The target is a GNAT family N-acetyltransferase from Acinetobacter.

Target sequence: HKIIYRLIYTENGVVKGFLDGYLNPENNIAEIRAFYLLGEIQRKGVGRALFQKFYQCALNQGYAFIRLEVFNKNPSRFFYEKMGAKLTGEAELPEFGLGITELFYEWEL

Starting nanobody, numbered sequentially: QVQLQESGGGLVQAGGSLRLSCAASGSTSIIRSMGWYRQAPGKQREFVAISNRKRIRYAGSVKGRFTISRDNAKNTVYLQMNSLEPEDTAVYYCNVVIRWKSYWGQGTQVTVSA

Predicted structure:
């Protein structure tokens, strides 16, 4: 019973990035499931704008948290930390190799 | 386990007031948020008010008329509803997030007559 909330950034009608969020009223937690920007538009503030729009949507609809999961080696984790996410957990993923973990981040709304 | 006890609903005339209570008991050592949601007949459940350690938030339709508050010693959240309107008629549900689990109360009926 999750609600899919997709935000899309375009230039001249061409998709250059997107954020896919899930809103789950059953557990009162919003999730970011996918968040991608083409390299040519990184550092233009688009990522911050997409995140802030999703953040405000979840905030205004009464969700308690936004959560996401990311591999420890994925440098996108630093963008989430810059946006104010807190690391709340870590799980080993031995099927992906030694030293690979899944990091759990959240924003308290 | 966690038990939620809601109370305070009822019938009231427009312009009146009600105060809802929701007490959480059981495994309540880490309560992250407590809040109120409502569902009118034929509509989806909607956000009313939520309180966590960071802030208190209200739906736009109730801001200025409703006040959420907490008694942390009793693990109880309240909703003071003033200036009630017929459009506030709904079943009101308490929601409590403890650690990573969300718990819902049984609901209490609020009916506002013209």
């Amino acid at each position: 019973h999750k609600i899919i909330y997709r935000l899309i950034y375009t230039e001249n009608g061409v998709v250059k990035g997107f954020l896919d969020g899930y809103l789950n009223p059953e557990n009162n937690i919003a999730e970011i499931r996918a968040f991608y920007l083409l390299g040519e538009i990184q550092r233009k503030g688009v990522g911050r704008a997409l995140f802030q729009k999703f953040y405000q949507c979840a905030l205004n609809q009464g969700y308690a948290f936004i959560r996401l999961e990311v591999f420890n080696k994925n440098p996108s984790r630093f963008f989430y930390e810059k946006m104010g996410a807190k690391l709340t957990g870590e799980a080993e993923l031995p099927e992906f190799g030694l030293g690979i973990t899944e990091l759990f981040y959240e924003w308290e709304l | 386990q966690v038990q939620l006890q809601e109370s305070g609903g009822g019938l009231v005339q427009a312009g009146g007031s009600l105060r809802l209570s929701c007490a959480a008991s059981g495994s309540t050592s880490i309560i992250r948020s407590m809040g109120w949601y409502r569902q009118a007949p034929g509509k989806q459940r909607e956000f009313v008010a939520i309180s966590n350690r960071k802030r208190i938030r209200y739906a736009g339709s109730v801001k200025g008329r409703f006040t959420i508050s907490r008694d942390n010693a009793k693990n109880t959240v309240y909703l003071q509803m003033n200036s009630l309107e017929p459009e506030d008629t709904a079943v009101y549900y308490c929601n409590v997030v403890i650690r990573w689990k969300s718990y819902w109360g049984q609901g209490t009926q609020v009916t506002v007559s013209a």

All structures and effects on binding here are computed, and none is measured by experiment.

Problem: The nanobody's Arg55, in CDR2, hydrogen-bonds to the target's Tyr55. What does mutating arginine 55 to serine do to predicted affinity?

Solution: It lowers it, so the starting design remains the baseline. No reliable pose emerges, perhaps because serine is too short to reach the target.

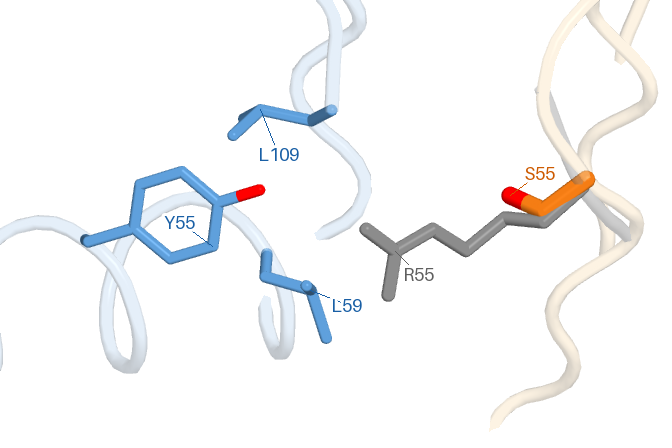
Arginine 55 to serine near target Tyr55, Leu59 and Leu109, with the old side chain gray, the new one orange and target residues blue. These views use one predicted model apiece and draw its polar contacts as dashes; the text goes by what most predictions agree on, which may be fewer bonds.

Problem: Arg32 in CDR1 rests against target Phe65 and forms a salt bridge with Glu106. Arg57 in CDR2 contacts target Leu59 and Leu109 and hydrogen-bonds to the backbone of Leu59 and Tyr63. How is predicted binding affected by arginine 32 to glutamate plus arginine 57 to lysine?

Solution: Negatively, and the placement becomes uncertain. Glutamate would repel the target's Glu106, and lysine offers fewer hydrogen bonds than arginine, so either could be responsible.

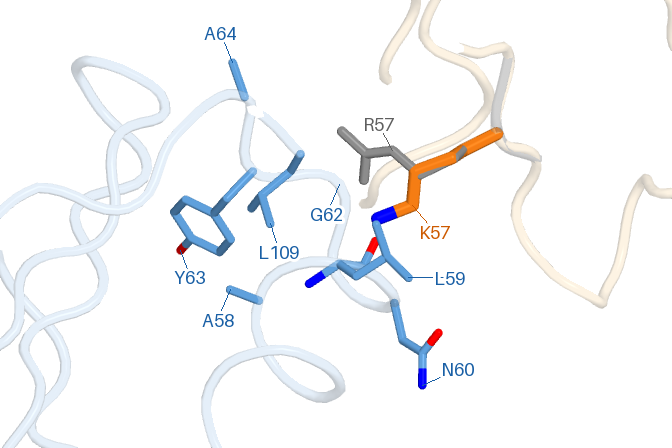
Arginine 57 to lysine, overlaid on the baseline pose near target Leu59, Tyr63 and Leu109.

Problem: Val97 in CDR3 lies against target Phe65. Is the binder improved by valine 97 to isoleucine?

Solution: It appears so in the prediction, and this candidate becomes the baseline. Ile97 keeps the same partner, and its extra carbon probably fills the space beside the ring better.

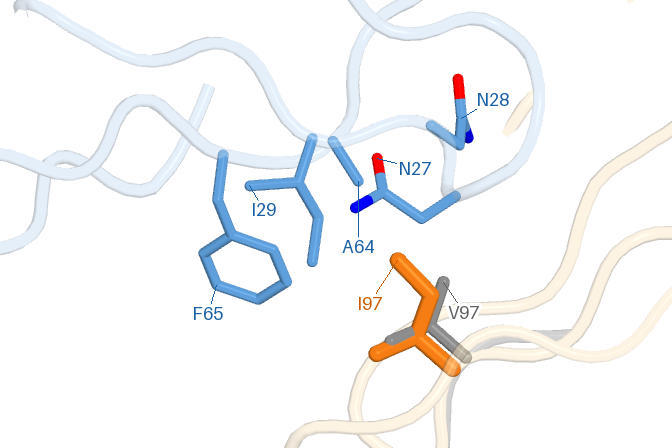
Valine 97 to isoleucine near target Ile29, Ala64 and Phe65.

Problem: In CDR2, Arg53 grazes target Glu108, and Arg55 now only brushes target Tyr55, Leu59 and Leu109. Ser102 in CDR3 touches target Asn27 and hydrogen-bonds to its backbone. Would arginine 53 to serine, arginine 55 to histidine and serine 102 to aspartate make a stronger or weaker candidate?

Solution: Weaker, the model suggests. Ser53 hydrogen-bonds to target Glu108, His55 meets Leu109, and Asp102 bonds to the Asn28 backbone. However, the binder's Lys54 loses its bonds to target Tyr55 and Glu108. Shedding positive charge near Glu108 may also cost more than the new contacts repay.

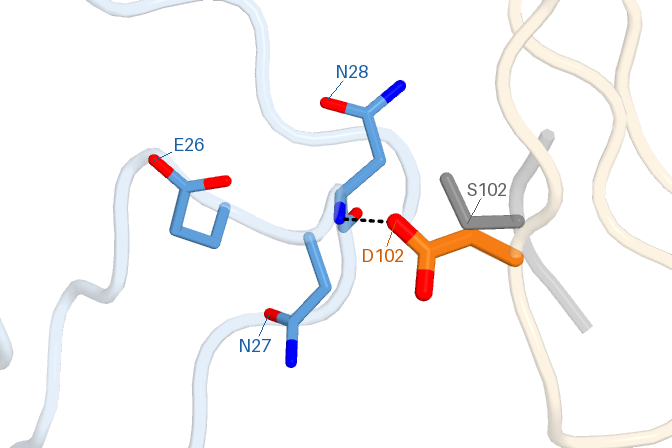
Serine 102 to aspartate beside target Glu26, Asn27 and Asn28.

Problem: Arg32 pairs with target Glu106 but also sits near the like-charged Arg67. Asn52 in CDR2 touches target Glu108 and bonds to the Leu109 backbone, while Ser102 holds Asn27. What do arginine 32 to lysine, asparagine 52 to leucine and serine 102 to proline do to predicted affinity?

Solution: They lower it sharply, leaving no dependable pose. Leucine and proline side chains cannot hydrogen-bond, and lysine may pair less well with Glu106, but the effects cannot be separated.

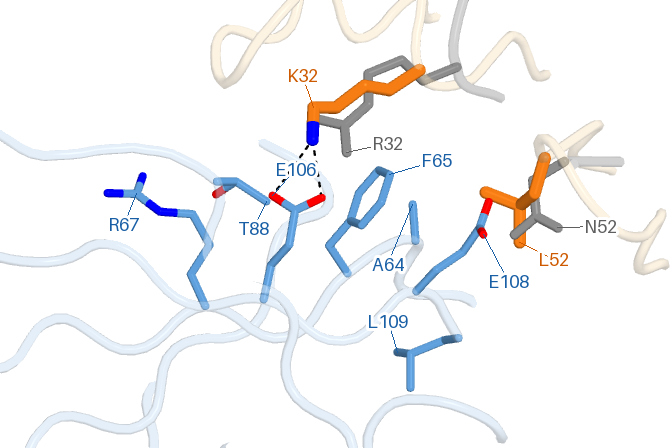
Arginine 32 to lysine and asparagine 52 to leucine near target Phe65, Glu106, Glu108 and Leu109.

Problem: Ser102 sits against target Asn27, bonded to its backbone. How is predicted binding affected by serine 102 to glutamate alone?

Solution: Very negatively, and the model cannot settle on a pose. A long acidic side chain may crowd this target loop and repel its Glu26.

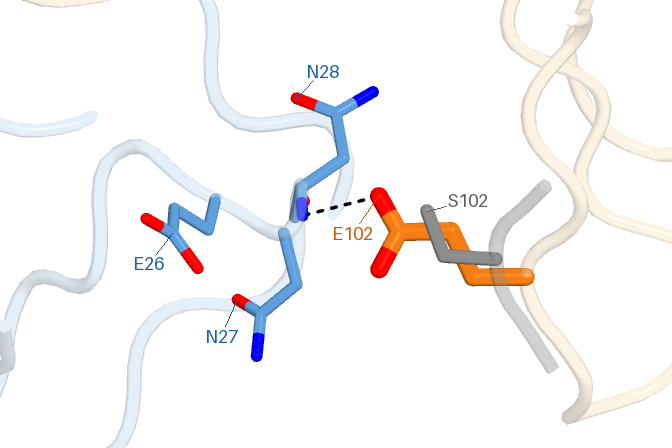
Serine 102 to glutamate beside target Glu26, Asn27 and Asn28.

Problem: Arg32 engages target Phe65 and Glu106, Arg55 makes only glancing contacts, and Arg57 bonds to the backbone of target Leu59, Tyr63 and Leu109. Is the binder improved by arginine 32 to lysine, arginine 55 to tryptophan and arginine 57 to phenylalanine?

Solution: It appears not; predicted binding is much worse, with no trustworthy pose. Phenylalanine cannot replace Arg57's hydrogen bonds, though either other mutation could contribute.

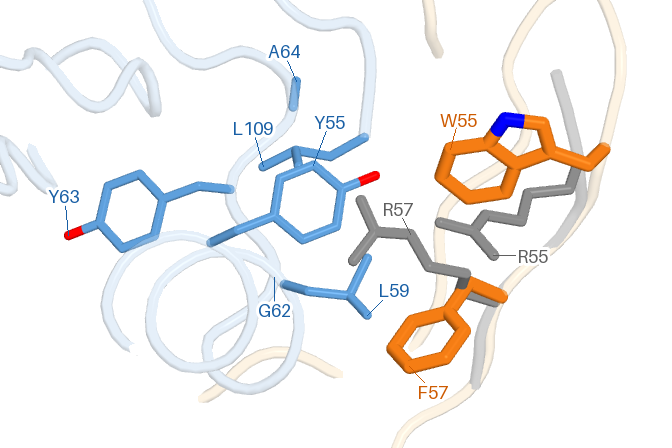
Arginine 55 to tryptophan and arginine 57 to phenylalanine, overlaid on the baseline pose near target Tyr55, Leu59, Tyr63 and Leu109.

Problem: Arg53 makes only light contact with target Glu108. Would arginine 53 to valine give a stronger or weaker candidate?

Solution: Weaker, by prediction. Val53 grazes the same residue, so the contacts do not explain the drop.

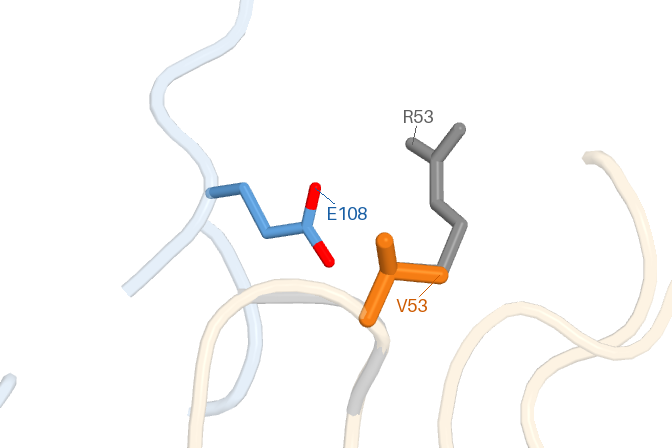
Arginine 53 to valine near target Glu108.

Problem: Ser33 in CDR1 skims target Ala64. In CDR2, Asn52 contacts target Glu108 and Leu109, and Ile56 has no lasting partner. What do serine 33 to alanine, asparagine 52 to tyrosine and isoleucine 56 to threonine do to predicted affinity?

Solution: They raise it, and all three join Ile97 in the baseline. Tyr52 fits against target Ala64, Phe65, Glu108 and Leu109 and bonds to the backbone of Ala64 and Leu109. Ala33 meets Phe65, while Thr56 stays clear. The binder's Arg55 gains a salt bridge to target Glu108, although Lys54 loses its hydrogen bonds. Tyrosine's broad contact is a plausible cause, but this candidate does not isolate it.

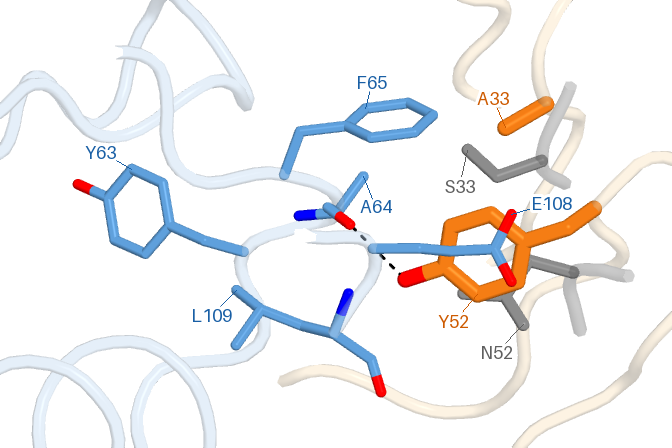
Asparagine 52 to tyrosine and serine 33 to alanine near target Ala64, Phe65, Glu108 and Leu109.

Problem: Tyr52 now spans the gap between target Ala64 and Leu109. How is predicted binding affected by tyrosine 52 to tryptophan?

Solution: Very negatively, with no convincing pose. The double ring is probably too bulky here, and it lacks tyrosine's hydroxyl.

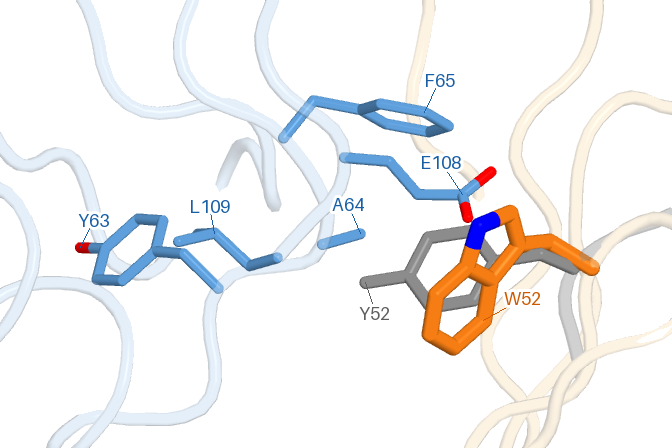
Tyrosine 52 to tryptophan, overlaid on the baseline pose near target Ala64, Phe65, Glu108 and Leu109.

Problem: Tyr52 also lies against target Phe65 and Glu108. Is the binder improved by tyrosine 52 to serine?

Solution: It appears not; predicted binding worsens. Ser52 only brushes target Glu108 and Leu109. The binder's Ala33 loses Phe65 and its Arg55 loses the salt bridge, despite small gains elsewhere. This suggests that tyrosine both fills the site and positions its neighbors.

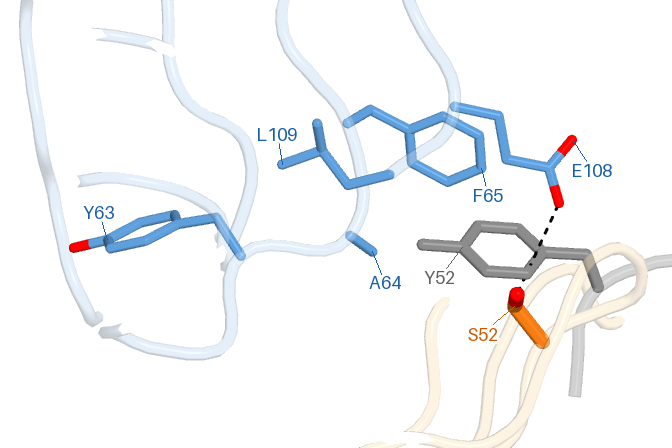
Tyrosine 52 to serine near target Ala64, Phe65, Glu108 and Leu109.

Problem: Tyr52 and Arg55 both engage target Glu108 and the Leu109 backbone. Would tyrosine 52 to valine with arginine 55 to aspartate make a stronger or weaker candidate?

Solution: Much weaker, the model indicates. Val52 retains only target Ala64 and Glu108, and Asp55 has no stable contact. The binder's Arg53 takes over the salt bridge, but its Arg57 loses the bond to target Leu109. Lost packing and an acid near Glu108 probably both hurt.

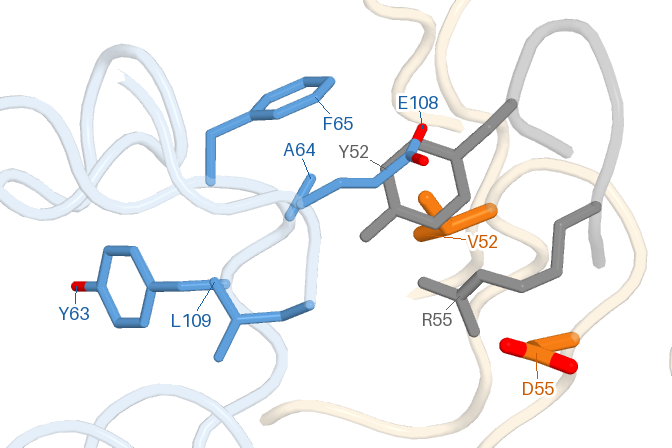
Tyrosine 52 to valine and arginine 55 to aspartate near target Ala64, Glu108 and Leu109.

Problem: Arg32 still leans on target Phe65 and pairs with Glu106. What does arginine 32 to histidine do to predicted affinity?

Solution: It lowers it greatly, and no clear pose remains. Histidine is shorter and mostly neutral, so it probably cannot keep the salt bridge. This single mutation shows how much the modelled complex depends on Arg32.

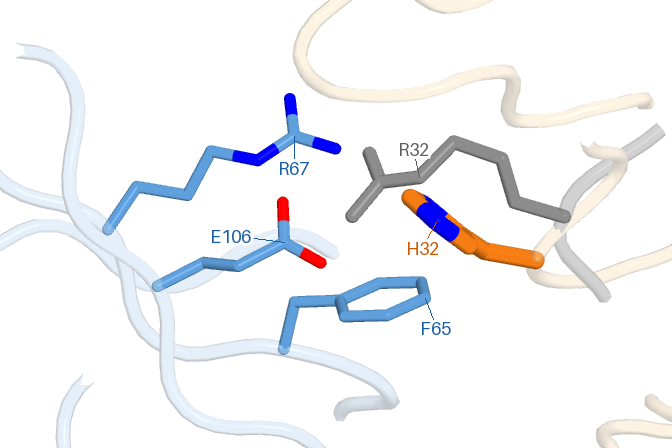
Arginine 32 to histidine near target Phe65, Arg67 and Glu106.

Problem: Arg32 contacts target Phe65 and Glu106, and Ser102 touches target Asn27. How is predicted binding affected by arginine 32 to leucine plus serine 102 to histidine?

Solution: Very negatively, with the placement unresolved. Leucine cannot pair with Glu106, and histidine may crowd Asn27.

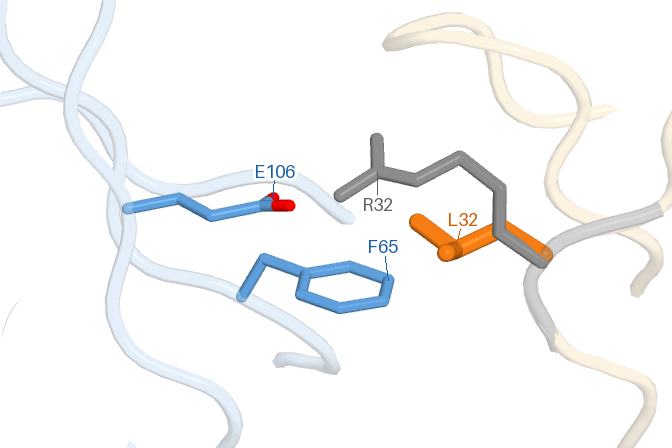
Arginine 32 to leucine, overlaid on the baseline pose near target Phe65 and Glu106.

Problem: Arg32 pairs with target Glu106, Ile50 in CDR2 covers target Ala64, and Arg57 bonds to the backbone of target Tyr63 and Leu109. Is the binder improved by arginine 32 to serine, isoleucine 50 to serine and arginine 57 to lysine?

Solution: It appears not; predicted binding falls steeply and no pose is reliable. Losing Arg32 could be enough, so little can be concluded about the other positions.

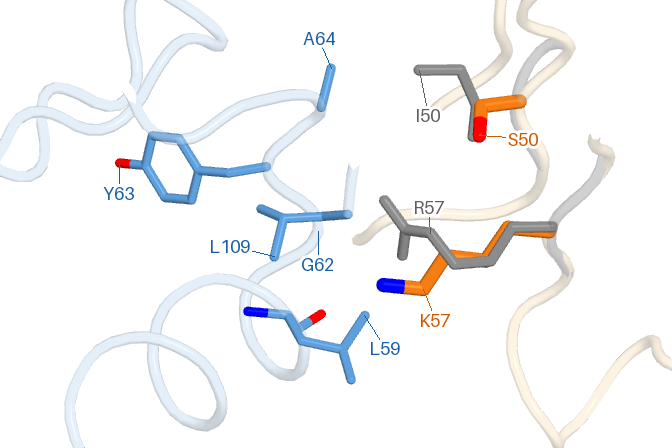
Isoleucine 50 to serine and arginine 57 to lysine, overlaid on the baseline pose near target Leu59, Tyr63, Ala64 and Leu109.

Problem: Thr28 in CDR1 has no regular target contact, and Ser102 touches target Asn27. Would threonine 28 to isoleucine with serine 102 to glycine make a stronger or weaker candidate?

Solution: Neither; it is predicted to be about equivalent, and the baseline stays. Neither new residue holds a consistent contact, which suggests that the serine side chain is dispensable.

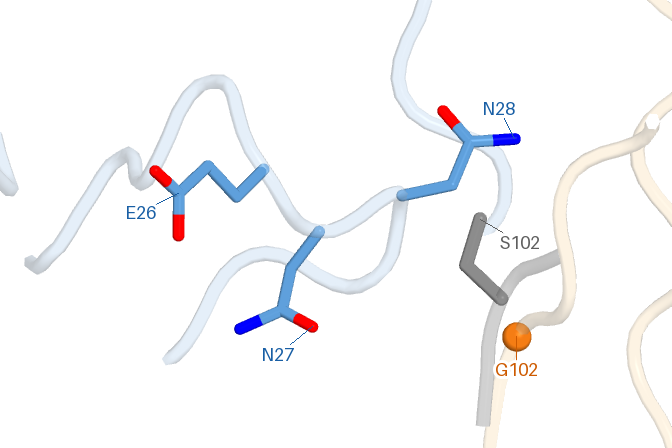
Serine 102 to glycine beside target Glu26, Asn27 and Asn28.

Problem: Arg53 now has no steady partner, while Ser102 rests on target Asn27. What do arginine 53 to proline and serine 102 to glycine do to predicted affinity?

Solution: They raise it, and both enter the baseline. Pro53 grazes target Glu108, and Gly102 bonds to Asn27 through its own backbone. The binder's Ile97 gains target Ala64, and its framework Trp104 gains contacts with target Pro25 and Glu26. Proline may stiffen CDR2 while glycine lets CDR3 settle closer, but neither is tested alone.

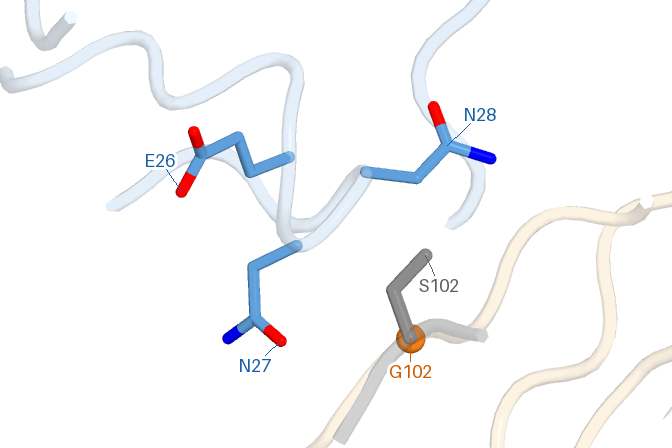
Serine 102 to glycine near target Glu26, Asn27 and Asn28.

Problem: Tyr52 bonds to the backbone of target Ala64 and Leu109, Arg55 pairs with Glu108, and Gly102 bonds to Asn27. How is predicted binding affected by tyrosine 52 to phenylalanine, arginine 55 to serine and glycine 102 to leucine?

Solution: Very negatively, and no credible pose is found. The candidate drops a hydroxyl, removes a salt bridge and adds bulk beside Asn27, any of which might be responsible.

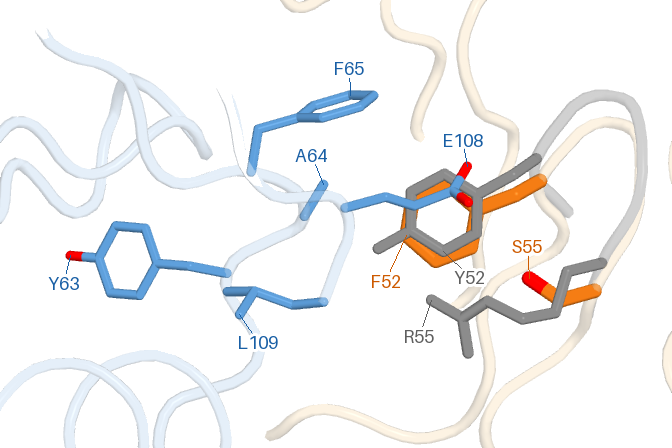
Tyrosine 52 to phenylalanine and arginine 55 to serine near target Ala64, Phe65, Glu108 and Leu109.

The best design carries Ala33, Tyr52, Pro53, Thr56, Ile97 and Gly102. It is predicted to bind far better than the starting nanobody, with moderate confidence in the modelled interface.

Final sequence: QVQLQESGGGLVQAGGSLRLSCAASGSTSIIRAMGWYRQAPGKQREFVAISYPKRTRYAGSVKGRFTISRDNAKNTVYLQMNSLEPEDTAVYYCNVIIRWKGYWGQGTQVTVSA

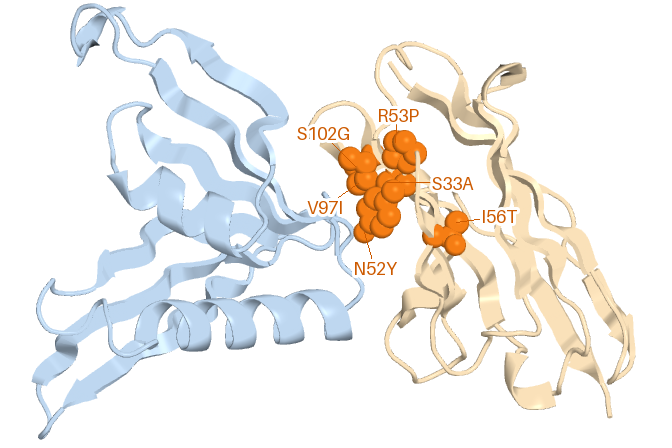
The final complex, with the target pale blue, the binder pale orange and the side chains that differ from the start shown as orange spheres.

The predictions favor close nonpolar packing over the target's Ala64 and Phe65, supplied by the binder's Ala33, Ile50 and Ile97. They favor tyrosine at binder position 52, where it combines packing with hydrogen bonds to the target backbone. Both tryptophan and serine fare worse there.

Around this patch, they favor arginine at binder position 32 for target Glu106 and at 55 for Glu108. Arg57 bonds to the target backbone and seems worth keeping, although it is never mutated alone. At the target's Pro25 to Asn28 loop, the binder's Tyr37, Asn95, Trp100 and Trp104 supply hydrogen bonds but go untested. Position 102 does best with glycine or serine, and proline at 53 is favored in combination with that glycine.

The predictions argue against replacing Arg32, putting short or acidic side chains at binder position 55, and placing bulk or negative charge at 102.